Mutations in a nanobody against an HTH hxlR-type protein

The target is a bacterial HTH hxlR-type domain-containing protein: MATPKPGMPVRGSRSGRPIMALLDLLGRRWVMRIIWELRAEALTFRALRARCEDMSPTVLNQRLHDLRDAGIIDSAEEGGYALSVLGAGLLESMGPLLHWSEKWQRALSKEKI

The starting nanobody, numbered sequentially along its chain: EVQLLESGGGEVQPGGSLRLSCAASGFTIRSGAVSWYRQAPGKQREWVSTIYHKGETKYAESVKGRFTISRDNAKNTLYLQMSSLRAEDTAVYYCARYNAKATSGNFDYLFVWGQGTLVTVKP

A model of the two together, with the target as the first chain:
């Protein structure tokens, strides 16, 4: 399937609104996890697989292709994959959501006690 | 263990220059993005500059043209060359990278921080 991009039809938007293209991309299995695992340093294909619960090589290849095509990751100079400047910016933009998700977990835990 | 050790802070007159250093251990500084942040008294910690794995740099608008981030991969050290310093640049300066072991969205746990180095620009 084609990489979701602004201006192309995507899930939830025939016109390809940028936020809906982003949500379609991020909603693909493992995409957010790969971005997260690349936060600190470049990782090889093998290291990424290991950090992503030994995801199948075929799925990981496809996700890396999608992420590279969307400009979110680059090849690292020493081999492997790293977040691009654009990808690092995306991760930084997710900070408030990360904080909110922790609050959400705590709220649900208190209700279940 | 990942460690970041800042140095090079001090007192300087307005218009002066300083060069901050951040010695990194436990990881290769070239392998990912590393950043400078600063925290003025009574204010929240704010982003100053980042150098990315391919060497691209970004700066906060308030420091563009005055500060230069760089790194020496052989010494595993990050630098911040500060020039044309102003009173509002007075702060504790920290180097930071993402914490590879973070499981929380809390800002302080999302990054590994150094202990900081104080820069004071006299009025």
């Amino acid at each position: 399937m084609a990489t979701p991009k602004p201006g192309m039809p995507v899930r939830g938007s025939r016109s390809g609104r940028p936020i809906m293209a982003l949500l379609d991309l991020l909603g693909r299995r493992w995409v957010m996890r790969i971005i997260w695992e690349l936060r600190a340093e470049a990782l090889t294909f093998r290291a990424l697989r290991a950090r992503c619960e030994d995801m199948s090589p075929t799925v990981l290849n496809q996700r890396l292709h999608d992420l590279r095509d969307a400009g979110i990751i680059d090849s690292a100079e020493e081999g492997g994959y790293a977040l691009s400047v654009l990808g690092a910016g995306l991760l930084e933009s997710m900070g408030p959501l990360l904080h909110w998700s922790e609050k959400w977990q705590r709220a649900l835990s208190k209700e279940k006690i | 263990e990942v460690q970041l050790l800042e140095s090079g802070g001090g007192e300087v007159q307005p218009g002066g220059s300083l060069r901050l250093s951040c010695a990194a251990s436990g990881f290769t500084i070239r392998s990912g993005a590393v950043s400078w942040y600063r925290q003025a008294p009574g204010k929240q910690r704010e982003w100053v500059s980042t150098i990315y794995h391919k060497g691209e740099t970004k700066y906060a608008e308030s420091v563009k043209g005055r500060f230069t981030i760089s790194r020496d991969n052989a010494k595993n050290t990050l630098y911040l060359q500060m020039s044309s310093l102003r009173a509002e640049d007075t702060a504790v300066y920290y180097c930071a990278r993402y914490n590879a072991k973070a499981t929380s969205g809390n800002f302080d746990y999302l990054f590994v921080w150094g202990q900081g180095t104080l820069v004071t620009v006299k009025p």

No experiment stands behind the structures or binding outcomes here; all are predictions.

Step 1. Problem: With A100->P in the nanobody's CDR3, is predicted binding increased, decreased or unchanged? Solution: Decreased. A100 hydrogen-bonds through its backbone to target R39, and with proline the nanobody cannot be placed reliably on the target. Proline lacks an amide hydrogen and restricts the backbone, either of which could disturb this contact. The starting design remains the incumbent.

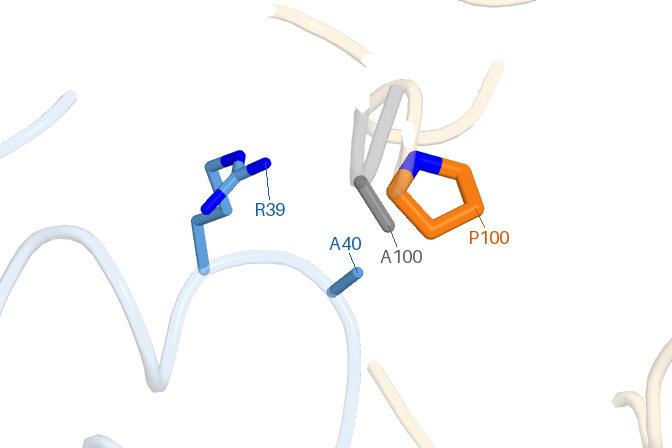
A100->P beside target R39 and A40, with the old side chain gray, the new one orange and the target's residues blue. Throughout, dashed lines are the polar contacts of just the one model drawn; the description keeps to bonds found in a majority of the models.

Step 2. Problem: Does A100->Y leave predicted affinity intact? Solution: No, it drops sharply. Again, no dependable bound arrangement emerges. Tyrosine keeps the backbone groups available to alanine, so the likely difficulty is fitting a large ring where the loop approaches target R39.

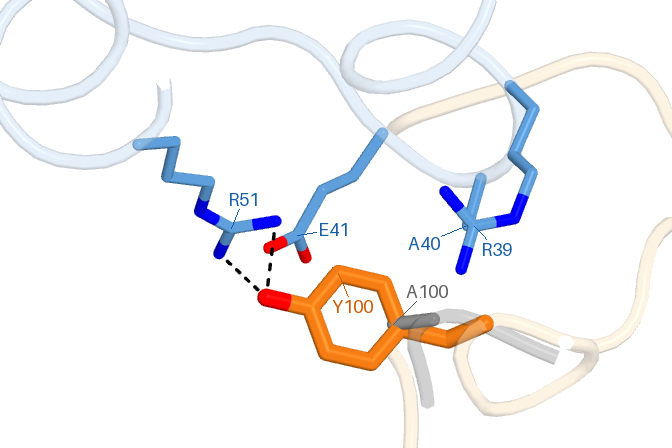
A100->Y with target R39, A40, E41 and R51.

Step 3. Problem: Does G32->A in CDR1 improve modelled binding, or is it a liability? Solution: It improves it greatly. Glycine only grazes target A40 and E41, whereas alanine rests against E41. Nanobody S31 gains a hydrogen bond to target E41, and H53 bonds to and packs against target D74, although R97 loses its bond to the target's A40 backbone. The methyl group plausibly fills a small gap and steadies the loop. This variant becomes the incumbent.

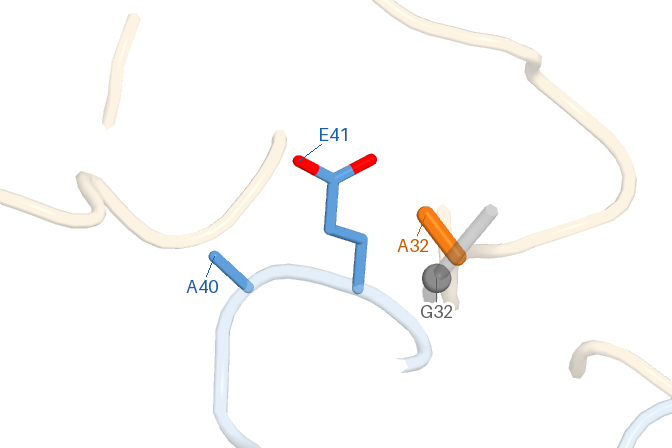
G32->A beside target A40 and E41.

Step 4. Problem: Does H53->R in CDR2 increase predicted binding, decrease it or leave it unchanged? Solution: It decreases it severely. Arginine replaces histidine's hydrogen bond and packing at target D74 with a salt bridge and bonds to the L83 backbone, while nanobody Y52 gains contact with target E92. But CDR1 loses R30's salt bridge to target E78 and S31's bonds to target E41 and A42. The longer side chain may shift the whole nanobody.

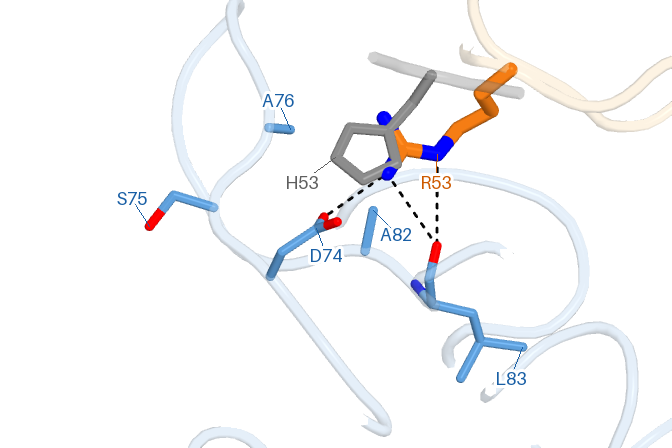
H53->R near target D74, A82 and L83.

Step 5. Problem: Does computed affinity survive N99->T in CDR3? Solution: Yes, it is essentially intact. Both residues bond to target R39 through the backbone, which may explain the tolerance. Nanobody K101 gains a backbone bond to the same arginine, while Y98 loses its packing against target A40. The incumbent keeps N99.

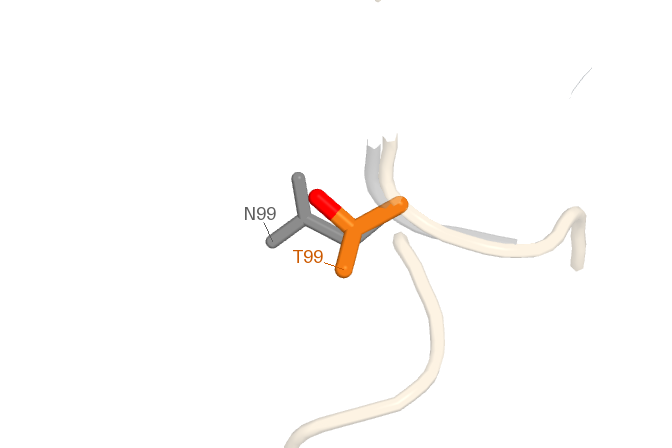
N99->T, with no target residue near enough to draw.

Step 6. Problem: Is A32->Y a help or a liability for predicted binding? Solution: A serious liability. Alanine sits against target E41, but the tyrosine variant yields no trustworthy complex. Since alanine also beats glycine, the space seems to fit a methyl group but not a ring.

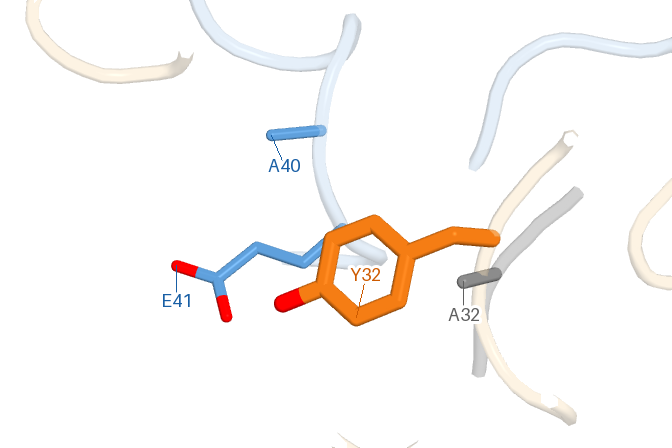
A32->Y beside target A40 and E41.

Step 7. Problem: After R30->F in CDR1, is modelled binding increased, decreased or unchanged? Solution: Decreased. Arginine forms salt bridges with E77 and E78 on a target loop. Phenylalanine finds no lasting contact, and nanobody H53 stops packing against target D74. An uncharged ring is presumably a poor partner for this acidic patch.

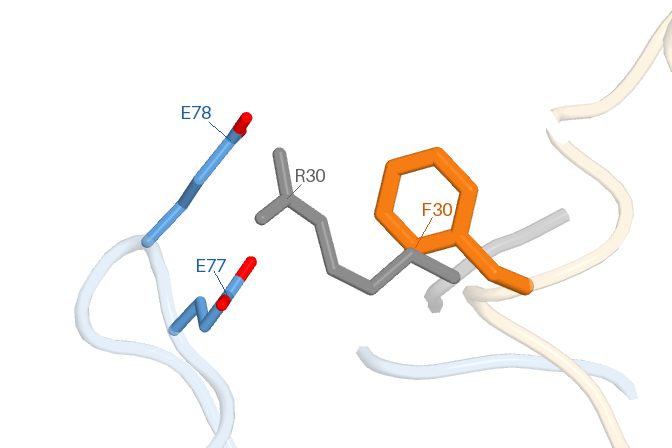
R30->F with target E77 and E78.

Step 8. Problem: Does S31->L leave expected affinity intact? Solution: Yes, it stays about level. Leucine gives up serine's hydrogen bond to target E41, but keeps the main-chain bond to A42 and adds packing there. Nanobody H53 loses its packing against target D74. The gains and losses appear to cancel, and the incumbent stands.

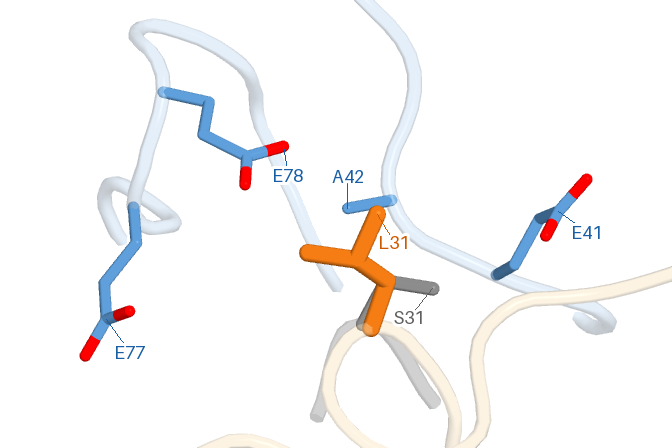
S31->L near target E41, A42, E77 and E78.

Step 9. Problem: Does Y98->V in CDR3 improve computed binding, or is it a liability? Solution: It is a liability. Tyrosine lies against target R39, A40 and L91, and the shorter valine misses L91. Its neighbours suffer too: R97 loses packing against target A40, and N99 its backbone bond to target R39. The ring's reach probably helps seat this stretch of CDR3.

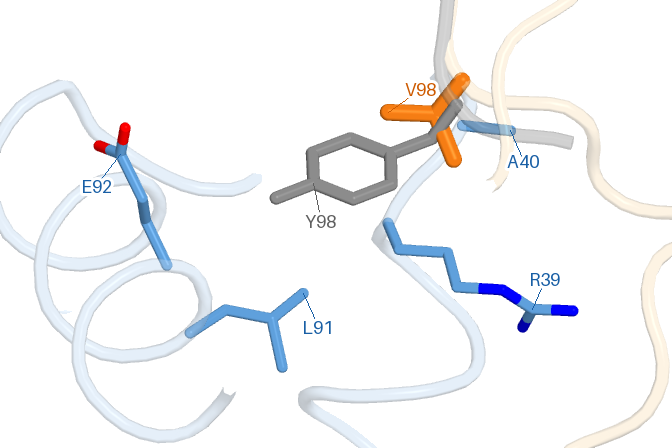
Y98->V with target R39, A40, L91 and E92.

Step 10. Problem: Is predicted binding higher, lower or unchanged with R30->K? Solution: Roughly unchanged. Lysine retains the salt bridge to target E77 but drops arginine's contacts with E78. Set beside the phenylalanine result, this suggests that a positive charge reaching E77 is enough. The incumbent keeps R30.

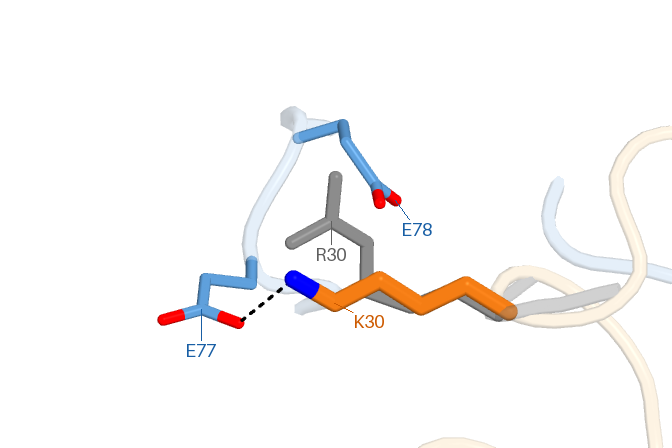
R30->K with target E77 and E78.

Step 11. Problem: Does K101->T in CDR3 preserve modelled affinity? Solution: Yes, it is about the same. Lysine and threonine each only brush target R39, so there seems little to gain or lose by the exchange. The mutation is not carried forward.

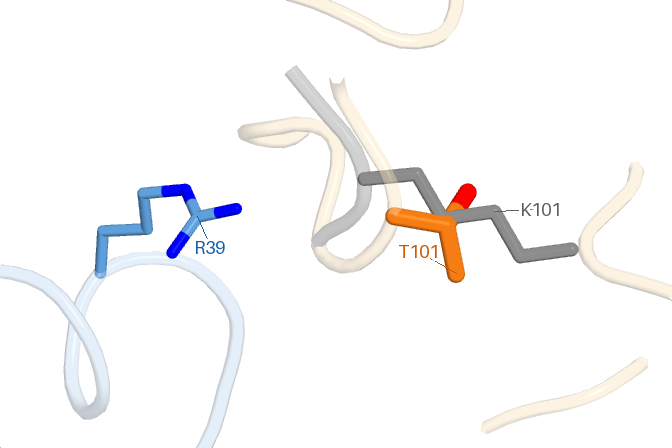
K101->T near target R39.

Step 12. Problem: Does R97->L in CDR3 help or hinder predicted binding? Solution: It hinders it. Arginine presses against target A40, which leucine scarcely reaches, and nanobody Y98 loses its own packing there. Arginine makes no salt bridge to the target here, so its value may lie in its length and its support of Y98.

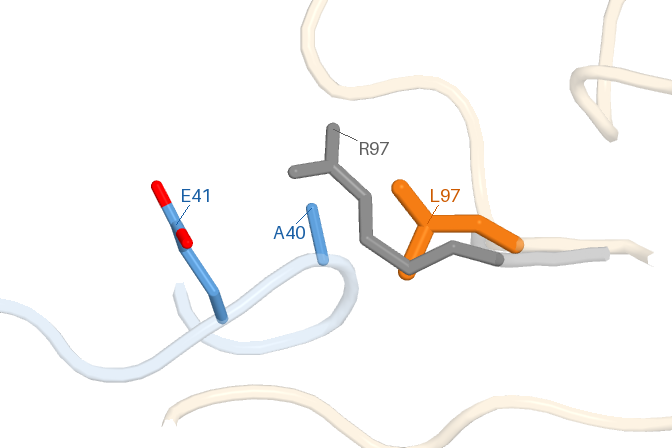
R97->L beside target A40 and E41.

Step 13. Problem: With S31->R, is computed binding increased, decreased or unchanged? Solution: Increased. Like leucine, arginine loses the bond to target E41, keeps the main-chain bond to A42 and packs against that alanine. It also hydrogen-bonds to the target backbone at E77 and G79. Reaching this loop with a polar tip probably sets it apart from short serine and nonpolar leucine. R31 joins A32 in the incumbent.

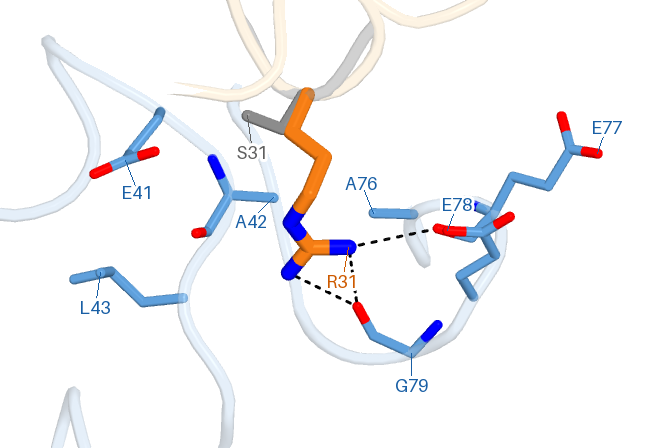
S31->R near target E41, A42, E77 and G79.

Step 14. Problem: Does A102->Y in CDR3 leave predicted affinity as it is? Solution: No, it actually increases. Tyrosine preserves alanine's backbone bond to target R39 and adds packing against W36 on a target helix. Tryptophan's broad surface suits an aromatic partner, which likely explains the gain. The incumbent now carries S31->R/G32->A/A102->Y.

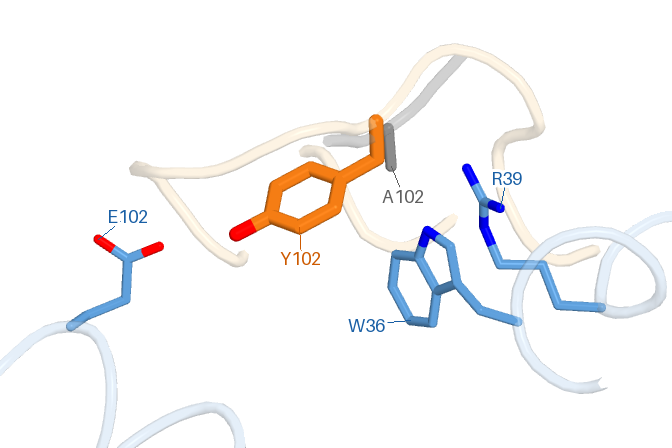
A102->Y with target W36, R39 and E102.

Step 15. Problem: Is R31->L an improvement or a liability for modelled binding? Solution: A liability. Leucine keeps the main-chain pairing and packing with target A42, but loses arginine's additional bonds to the backbone of A42 and G79. Nanobody H53 also stops packing against target D74. This supports the idea that arginine's advantage comes from its hydrogen-bonding tip.

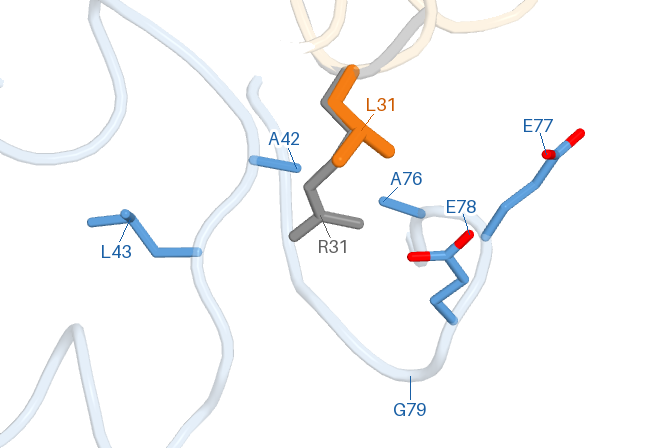
R31->L near target A42, E77 and G79.

Step 16. Problem: Does Y102->I raise expected binding, lower it or leave it unchanged? Solution: It lowers it. Isoleucine still contacts target W36, but the backbone bond to R39 disappears, perhaps because branching close to the main chain alters the loop. Alanine offers the bond, isoleucine the packing and tyrosine both, and Y102 stays.

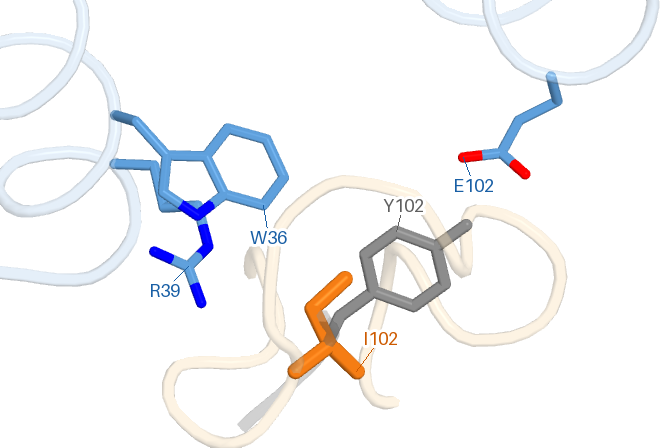
Y102->I with target W36, R39 and E102.

Step 17. Problem: With R31 and Y102 now in the nanobody, does A32->Y leave predicted affinity intact? Solution: No, it falls steeply. As in step 6, replacing the alanine that rests on target E41 leaves no reliable bound structure. Better contacts elsewhere apparently cannot make room for the ring.

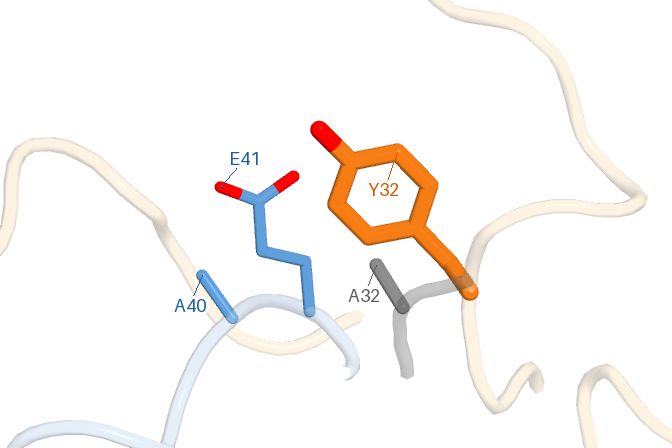
A32->Y next to target A40 and E41.

Step 18. Problem: Does K58->R in CDR2 improve computed binding, or is it a liability? Solution: Neither; it is about neutral. Lysine leans on target V85, while arginine only skims it, suggesting that this contact contributes little. The incumbent keeps K58.

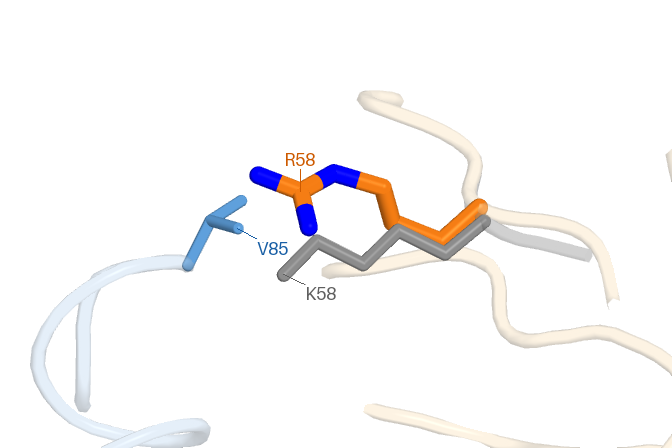
K58->R near target V85.

The best design overall carries S31->R/G32->A/A102->Y, with a confidently modelled interface and far better predicted binding than the start: EVQLLESGGGEVQPGGSLRLSCAASGFTIRRAAVSWYRQAPGKQREWVSTIYHKGETKYAESVKGRFTISRDNAKNTLYLQMSSLRAEDTAVYYCARYNAKYTSGNFDYLFVWGQGTLVTVKP

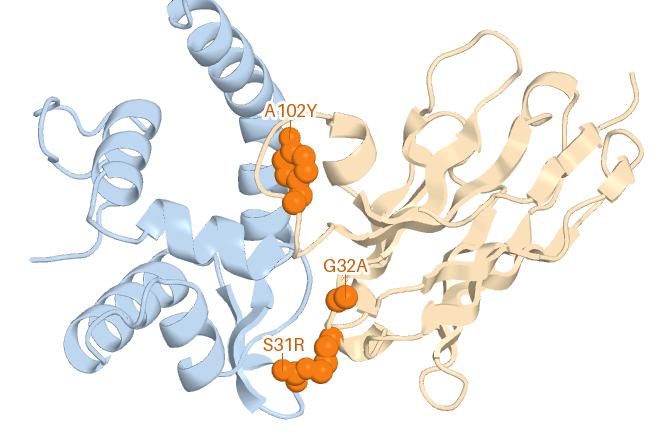
The final complex, target pale blue and nanobody pale orange, with the side chains that differ from the start as orange spheres.

What, then, does this target want? In CDR1, the predictions favor arginine or lysine at 30 facing target E77, arginine at 31 to reach the target backbone around G79, and a small alanine at 32 against target E41. In CDR2, they prefer histidine to arginine at 53, beside target D74 and A82.

In CDR3, they favor the long R97 against target A40, tyrosine at 98 reaching target L91, and tyrosine at 102 against target W36, with the backbone at 99, 100 and 102 bonded to target R39. Nanobody Y52, F107 and L110 also pack against target helices, though no mutation tests them, and positions 58, 99 and 101 tolerate the substitutions tried.

The predictions argue against bulky rings at 32 or 100, proline at 100, and nonpolar replacements for the arginines at 30, 31 and 97. They also caution that a new salt bridge, as at 53, can come with greater losses elsewhere in the interface.